# An antibody at a metal-binding loop

A cysteine sat at the heart of this site, the first of a Cys-x-x-Cys pair, where a loop rich in aspartate turns into a helix. It belonged to our target, a heavy-metal-associated domain-containing protein.

The target: MKKKFKLEDLDCANCAAKMEDAIKKIPGVNDASVSFMTQKMSIDAEDAKFDEIMKEVVAVCAKVEPDCKILF

The starting antibody Fv: VH: EVKLVESGGGLVQPGGSLRLACATSGFTFSDSAMSWVRQPPGKALEWLGFILSEKFNGTTEYSASVKGRFTISRDNSQSSLYLQMNTLRAEDSATYYCARLKSEDHLDLEYWGQGTLVTVSA VL: DIVMTQSPSSLAVSAGEKVTMNCKSSQSLFSRKNKRNLLAWYQQKPGQSPKLLIYWASTRESGVPDRFTGSGSGTDFALTISSVQAEDLAVYYCKQSKIGVTFGGGTKLEIK

This is the structural model for those sequences.
Amino acid sequence: MKKKFKLEDLDCANCAAKMEDAIKKIPGVNDASVSFMTQKMSIDAEDAKFDEIMKEVVAVCAKVEPDCKILF
Amino acid sequence: EVKLVESGGGLVQPGGSLRLACATSGFTFSDSAMSWVRQPPGKALEWLGFILSEKFNGTTEYSASVKGRFTISRDNSQSSLYLQMNTLRAEDSATYYCARLKSEDHLDLEYWGQGTLVTVSA
Amino acid sequence: DIVMTQSPSSLAVSAGEKVTMNCKSSQSLFSRKNKRNLLAWYQQKPGQSPKLLIYWASTRESGVPDRFTGSGSGTDFALTISSVQAEDLAVYYCKQSKIGVTFGGGTKLEIK
Repeated sequence: MKKKFKLEDLDCANCAAKMEDAIKKIPGVNDASVSFMTQKMSIDAEDAKFDEIMKEVVAVCAKVEPDCKILF
Repeated sequence: EVKLVESGGGLVQPGGSLRLACATSGFTFSDSAMSWVRQPPGKALEWLGFILSEKFNGTTEYSASVKGRFTISRDNSQSSLYLQMNTLRAEDSATYYCARLKSEDHLDLEYWGQGTLVTVSA
Repeated sequence: DIVMTQSPSSLAVSAGEKVTMNCKSSQSLFSRKNKRNLLAWYQQKPGQSPKLLIYWASTRESGVPDRFTGSGSGTDFALTISSVQAEDLAVYYCKQSKIGVTFGGGTKLEIK
């Protein structure tokens, strides 16, 4: 399952790179992208675990940039 | 002692390709984030994209105007930055500058090369 | 997308005069992470590459004369030259780096 999300307040280019790397390491994530330029992310992950994976995505992104919000 | 020297500019036909190089010296290139900026004759500066340092696996991002047509790359062993330009158009005619960012946390362009001219003309 | 608008597009002054040029952004440039306004000023003299003058809205780059002062916050910024000299003939660009990277259109400063 692949879903795209808008981001709010991602104002740090290296934070986008850190988030992307951290998300790709989550078990069940097939691919991910986080863009400083577009303020968007894309998550491709296992269908059955997608909601569980997205909870972990929120947690890892908050560690990198607490002020950045994922808009569901 | 920081030096950035662009090369590879010239005349090219629309639809063609061109590869620019930026030779660097006087700093540890692999620790630096780099950017390309262009300026059409008599017009404003336009930022094209960046490439982060080796610490961030050379992650790239591009402006919308060039995404999908231009590719920024680096060769850390040669201390060199590159811009591959494909599917060139007349509006890509400009002087192209390479520049060093202050850091990955700081996207201000502290050192600039002298520029290399690209002319896209039938 | 952040739009950067500079004004005036050009101006001419005599040496020794004070000048102020403005830069407006369509969104706030204040970064909570950096605790800075992510706004910079660049000088481009005729026939030369650009040079960084001011970053974080008001911090002078090393080697930049103190007659150059950056000010403002949020969406409204200014570059002031307290006593213009002949070598200050240039186009001045503001640039934001909070969401992507965008230059303004420039302000051309001429010396009468």

Every structure and outcome here came from prediction, and nothing was measured. HC and LC mark the antibody's heavy and light chains, each numbered sequentially. Each mutant was compared with the parent, the best design up to that point.

## The LC beside the cysteines

We began with LC Lys33Tyr, which left predicted affinity about level. The ring lay against target Cys12, Cys15 and Glu65, just as the lysine had, so either side chain seemed able to cover this patch. The parent stayed.

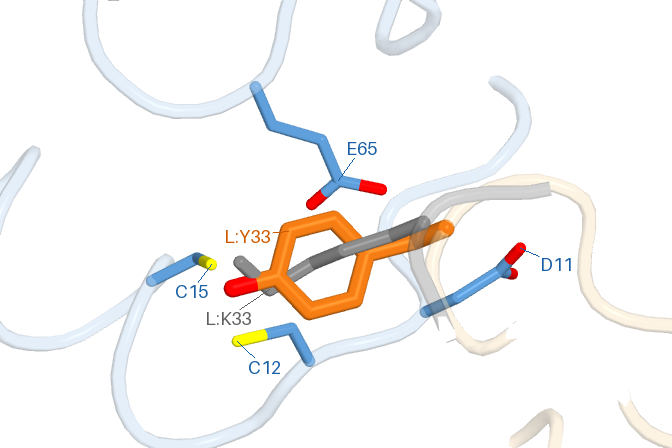
LC Lys33Tyr by target Asp11, Cys12, Cys15 and Glu65, with the old side chain gray, the new one orange and target residues blue. In every panel, a dashed line is a polar contact in that particular model; some don't hold up in repeat predictions, and the text doesn't count them.

With LC Asn34Phe, next door in CDR-L1, predicted affinity rose sharply. The asparagine had only grazed target Asp11, whereas the phenylalanine rested on both Asp11 and Cys12, and the HC gained contacts with Cys12 and Asn14. A broad nonpolar ring probably covered this turn better than a small amide could. This mutant became the parent.

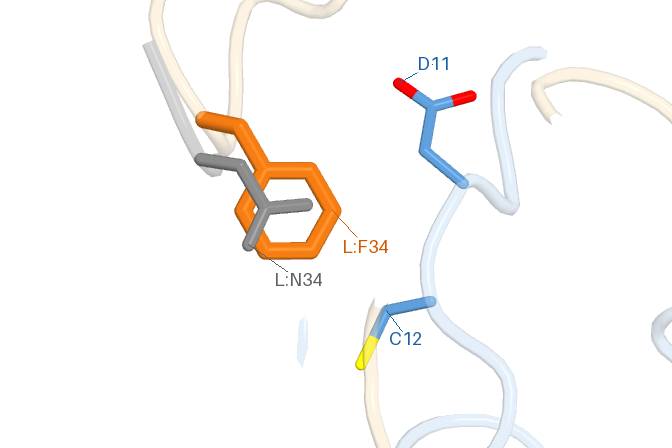
LC Asn34Phe with target Asp11 and Cys12.

HC Phe56Tyr with LC Lys33Tyr/Glu61Ala was predicted to stabilize the complex further. HC Tyr56 kept the ring against target Asn14 and Lys18, reached Ala17, and added a hydrogen bond to Asn14. LC Lys98 also formed a salt bridge with target Asp11. LC Tyr33 had been neutral earlier and LC 61 lay off the interface, making the new hydroxyl at HC 56 a plausible but untested explanation. All three edits were carried forward.

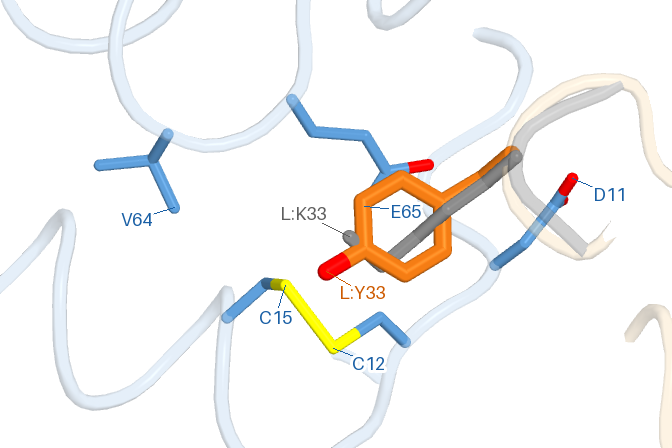
LC Lys33Tyr with target Asp11, Cys12, Cys15, Val64 and Glu65.

## The HC along the helix

HC Leu52Val with LC Leu38Ile/Ser97Asn proved far inferior by the score. The shorter valine lost the leucine's contact with target Asn14, and HC Asp105 lost its backbone hydrogen bond to target Ala13. Both LC positions had been marginal contacts, so the helix may have been where the damage lay.

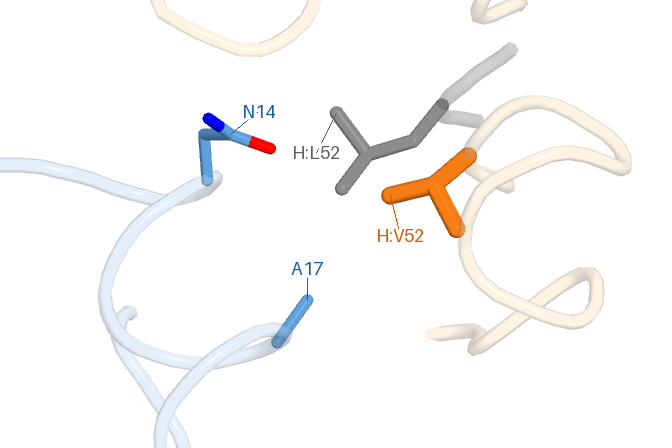
HC Leu52Val near target Asn14 and Ala17.

Predicted affinity fell for HC Leu52Tyr/Thr59Ser with LC Ser97Gly. Tyr52 touched target Ala13, Asn14 and Ala17 and bonded to the Ala13 backbone. But HC Phe50 lost Ala13, and HC Tyr56 lost its hydrogen bond to Asn14. The larger ring may have won its contacts at its neighbours' expense.

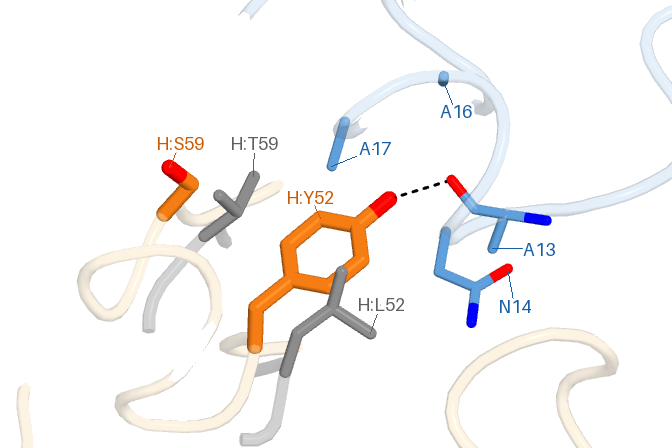
HC Leu52Tyr/Thr59Ser with target Ala13, Asn14, Ala16 and Ala17.

HC Tyr56Phe/Glu104Thr/Leu107Glu was predicted to destabilize the complex severely. The hydroxyl's bond to target Asn14 vanished, and Thr104 kept a backbone bond to that residue without packing against it. Leu107 had lain on target Ala13 and Phe36. Glutamate there bonded to the Ala13 backbone, but placing a charge beside Phe36 probably cost more than it returned.

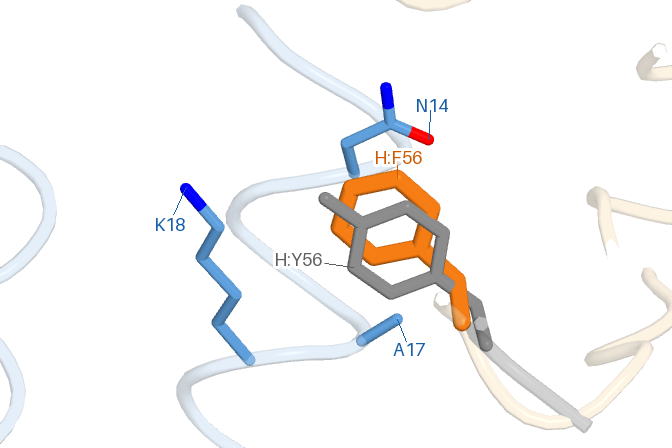
HC Tyr56Phe with target Asn14, Ala17 and Lys18.

For HC Asp105Glu/Leu107Phe with LC Phe34Gln, predicted affinity dropped steeply. Phe107 kept the leucine's partners, while Glu105 traded a backbone bond with target Ala13 for contact with Cys12. Gln34 bonded to the target's Asp11 backbone but gave up the ring's packing, and the LC Lys98 salt bridge disappeared. That fitted a need for the ring at LC 34, though the edits were not separated.

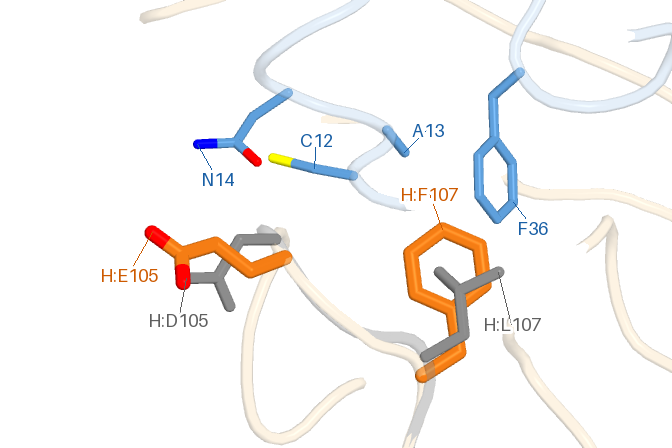
HC Asp105Glu/Leu107Phe with target Cys12, Ala13, Asn14 and Phe36.

HC Leu52His/Tyr56Thr/Leu107Gln was also far inferior by the score. His52 shifted from target Asn14 to Ala13 and Ala17, Thr56 only brushed the helix, and Gln107 kept Phe36 but lost Ala13. New contacts from HC Asp105 apparently could not make up for smaller or more polar side chains along this face. Through all these HC mutants, the parent had not changed.

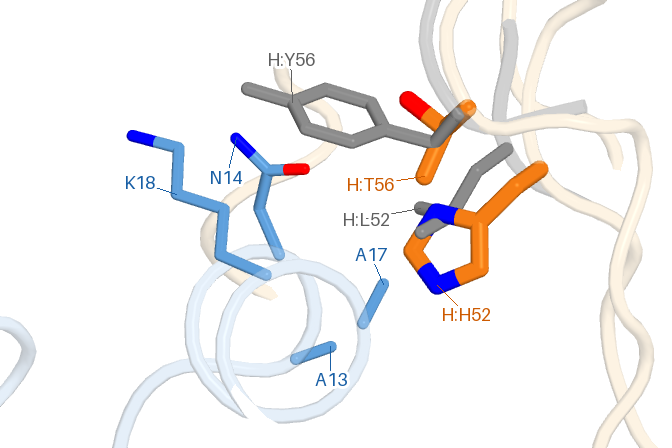
HC Tyr56Thr/Leu52His with target Ala13, Asn14, Ala17 and Lys18.

## Around the acidic loop

HC Tyr56Gly with LC Ser31Asn/Tyr33Phe sent predicted affinity far down. No reliable pose emerged, so there were no new contacts to read. Glycine removed the ring that had covered target Asn14, Ala17 and Lys18, while the LC edits altered residues facing Asp11 and the cysteines.

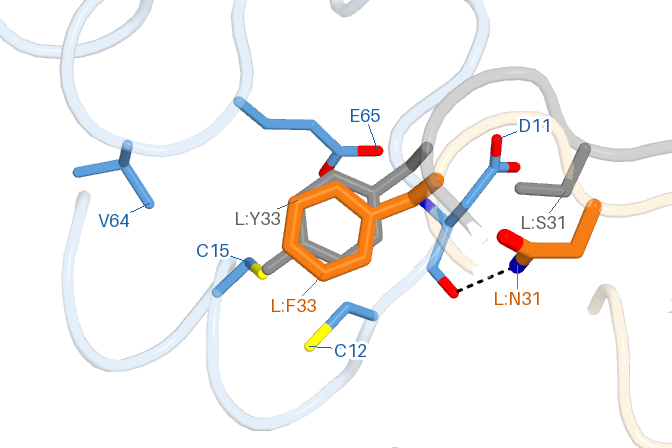
LC Tyr33Phe/Ser31Asn with target Asp11, Cys12, Cys15, Val64 and Glu65.

LC Ser31Lys/Arg32His/Tyr33Val was predicted to destabilize the complex greatly, and its placement too was uncertain. In the parent, Ser31 had bonded to target Asp11, Arg32 had paired with Asp9, and Tyr33 had covered the cysteines. Histidine is mostly uncharged and valine is short, so neither seemed a likely substitute.

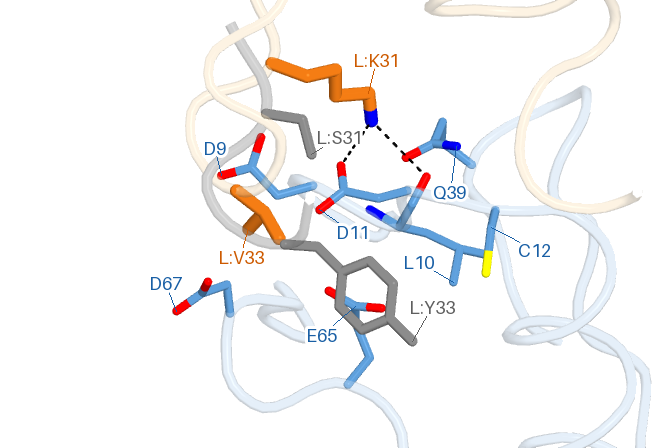
LC Tyr33Val/Ser31Lys with target Asp9, Asp11, Cys12, Glu65 and Asp67.

A large fall in predicted affinity followed HC Phe50Arg/Leu107Ile with LC Tyr33Glu. Again the model could not settle on a pose. Judging from the parent, arginine would have brought charge to the nonpolar contact with target Ala13, and glutamate would have faced target Glu65, inviting repulsion.

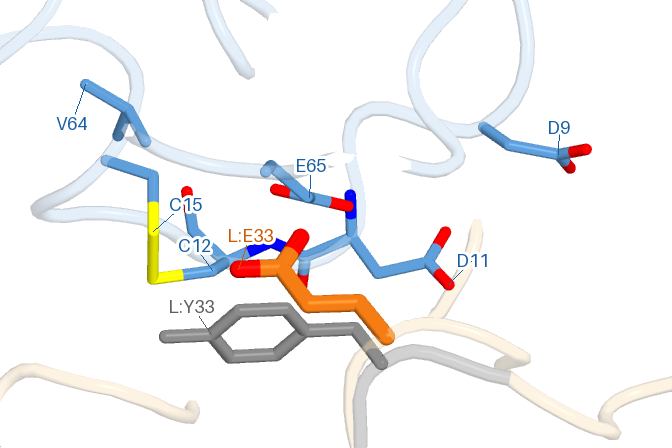
LC Tyr33Glu, laid onto the parent's pose, with target Asp9, Asp11, Cys12, Cys15 and Glu65.

HC Glu104Asp with LC Arg32Lys/Tyr33Lys came out inferior by the score. Asp104 and Lys33 kept their predecessors' contacts. Lys32 still touched target Asp67 but lost the salt bridge to Asp9, perhaps lacking arginine's reach and broad charged head. HC Asp105's backbone bond to target Ala13 went as well.

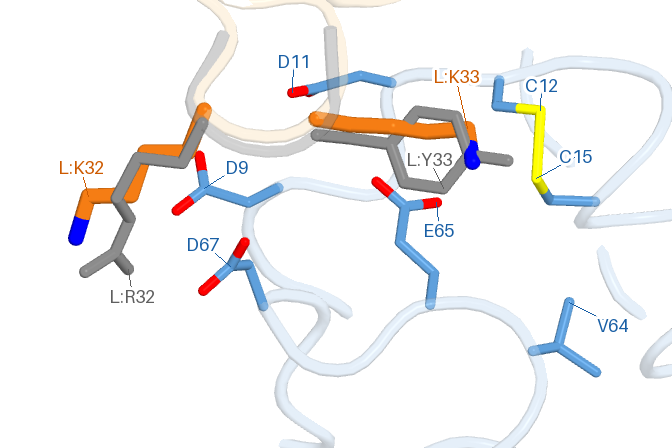
LC Tyr33Lys/Arg32Lys with target Asp9, Asp11, Cys12, Cys15, Glu65 and Asp67.

LC Leu38Ala made little difference to predicted affinity. The leucine had scarcely reached target Asp11 and the alanine made no lasting contact, so its bulk appeared dispensable. The parent stood.

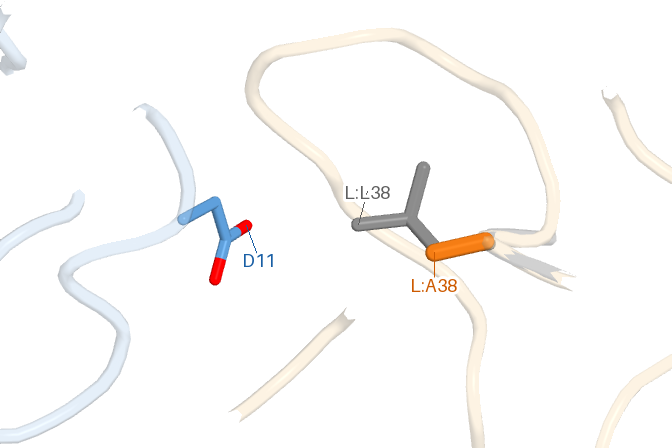
LC Leu38Ala near target Asp11.

Predicted affinity rose with LC Ser31Ala/Leu38Ala/Ser97Thr. Ala31 gave up serine's hydrogen bond to target Asp11 but stayed against it, and the backbones of LC Arg32 and Tyr33 now bonded to that aspartate. Arg32 also no longer sat close to the like charge of target Lys69. Thr97, like the serine, only skimmed target Phe36. Since Leu38Ala alone had been neutral, the gain presumably needed at least one of the other edits, perhaps through a better seating of CDR-L1. This mutant became the parent.

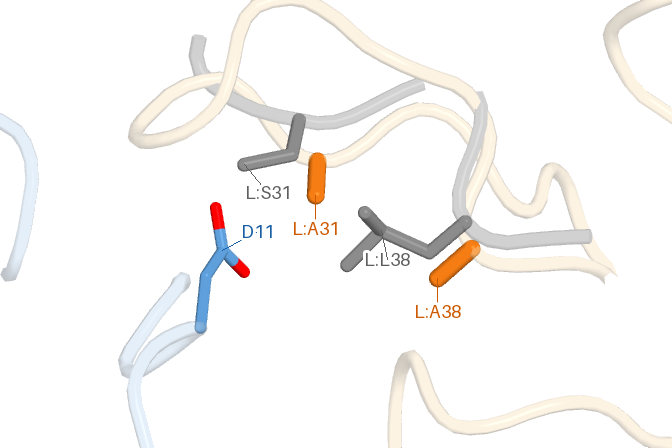
LC Ser31Ala/Leu38Ala with target Asp11.

HC Leu107Met with LC Phe34Tyr/Lys98Asn was far inferior by the score. Neutral Asn98 forfeited the salt bridges to target Asp9 and Asp11, Tyr34 kept Cys12 but lost Asp11, and Met107 lost Phe36. HC Leu52 and Glu104 also let go of target Asn14. The missing charge was a likely contributor among several.

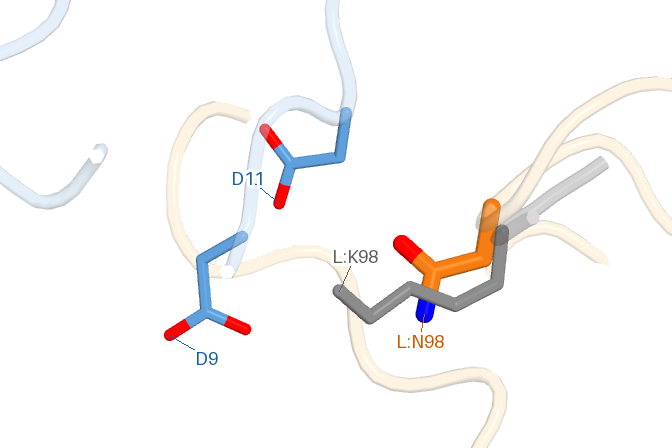
LC Lys98Asn with target Asp9 and Asp11.

## The whole interface

The best design carried HC Phe56Tyr and LC Ser31Ala/Lys33Tyr/Asn34Phe/Leu38Ala/Glu61Ala/Ser97Thr. It had a confidently modelled interface and a predicted affinity far above that of the start.

Its sequence: VH: EVKLVESGGGLVQPGGSLRLACATSGFTFSDSAMSWVRQPPGKALEWLGFILSEKYNGTTEYSASVKGRFTISRDNSQSSLYLQMNTLRAEDSATYYCARLKSEDHLDLEYWGQGTLVTVSA VL: DIVMTQSPSSLAVSAGEKVTMNCKSSQSLFARYFKRNALAWYQQKPGQSPKLLIYWASTRASGVPDRFTGSGSGTDFALTISSVQAEDLAVYYCKQTKIGVTFGGGTKLEIK

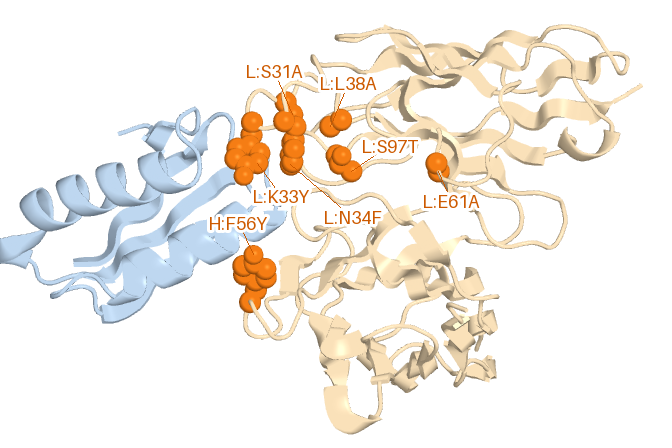
The final complex, with the target pale blue, the binder pale orange and side chains that differ from the start as orange spheres.

So what did this target want? At its cysteine turn, the predictions favored phenylalanine at LC 34, the one gain traced to a single edit, with tyrosine or lysine beside it at LC 33. At its acidic loop, they favored LC Arg32 and Lys98 to meet Asp9, Asp11 and Asp67, and a small residue at LC 31, with the CDR-L1 backbone bonding to Asp11.

Along the target's helix, they favored HC Tyr56 against Asn14, leucines at HC 52 and 107, and HC Phe50 on Ala13, with backbone bonds from HC Glu104 and Asp105. HC Trp47 and Glu61, never edited, held the target's Ser35 to Met37 stretch.

The things to avoid, judged from mutants with several edits each, were removing the rings, placing charged or polar groups against target Ala13 and Phe36, crowding the helix, and taking positive charge away from the aspartates.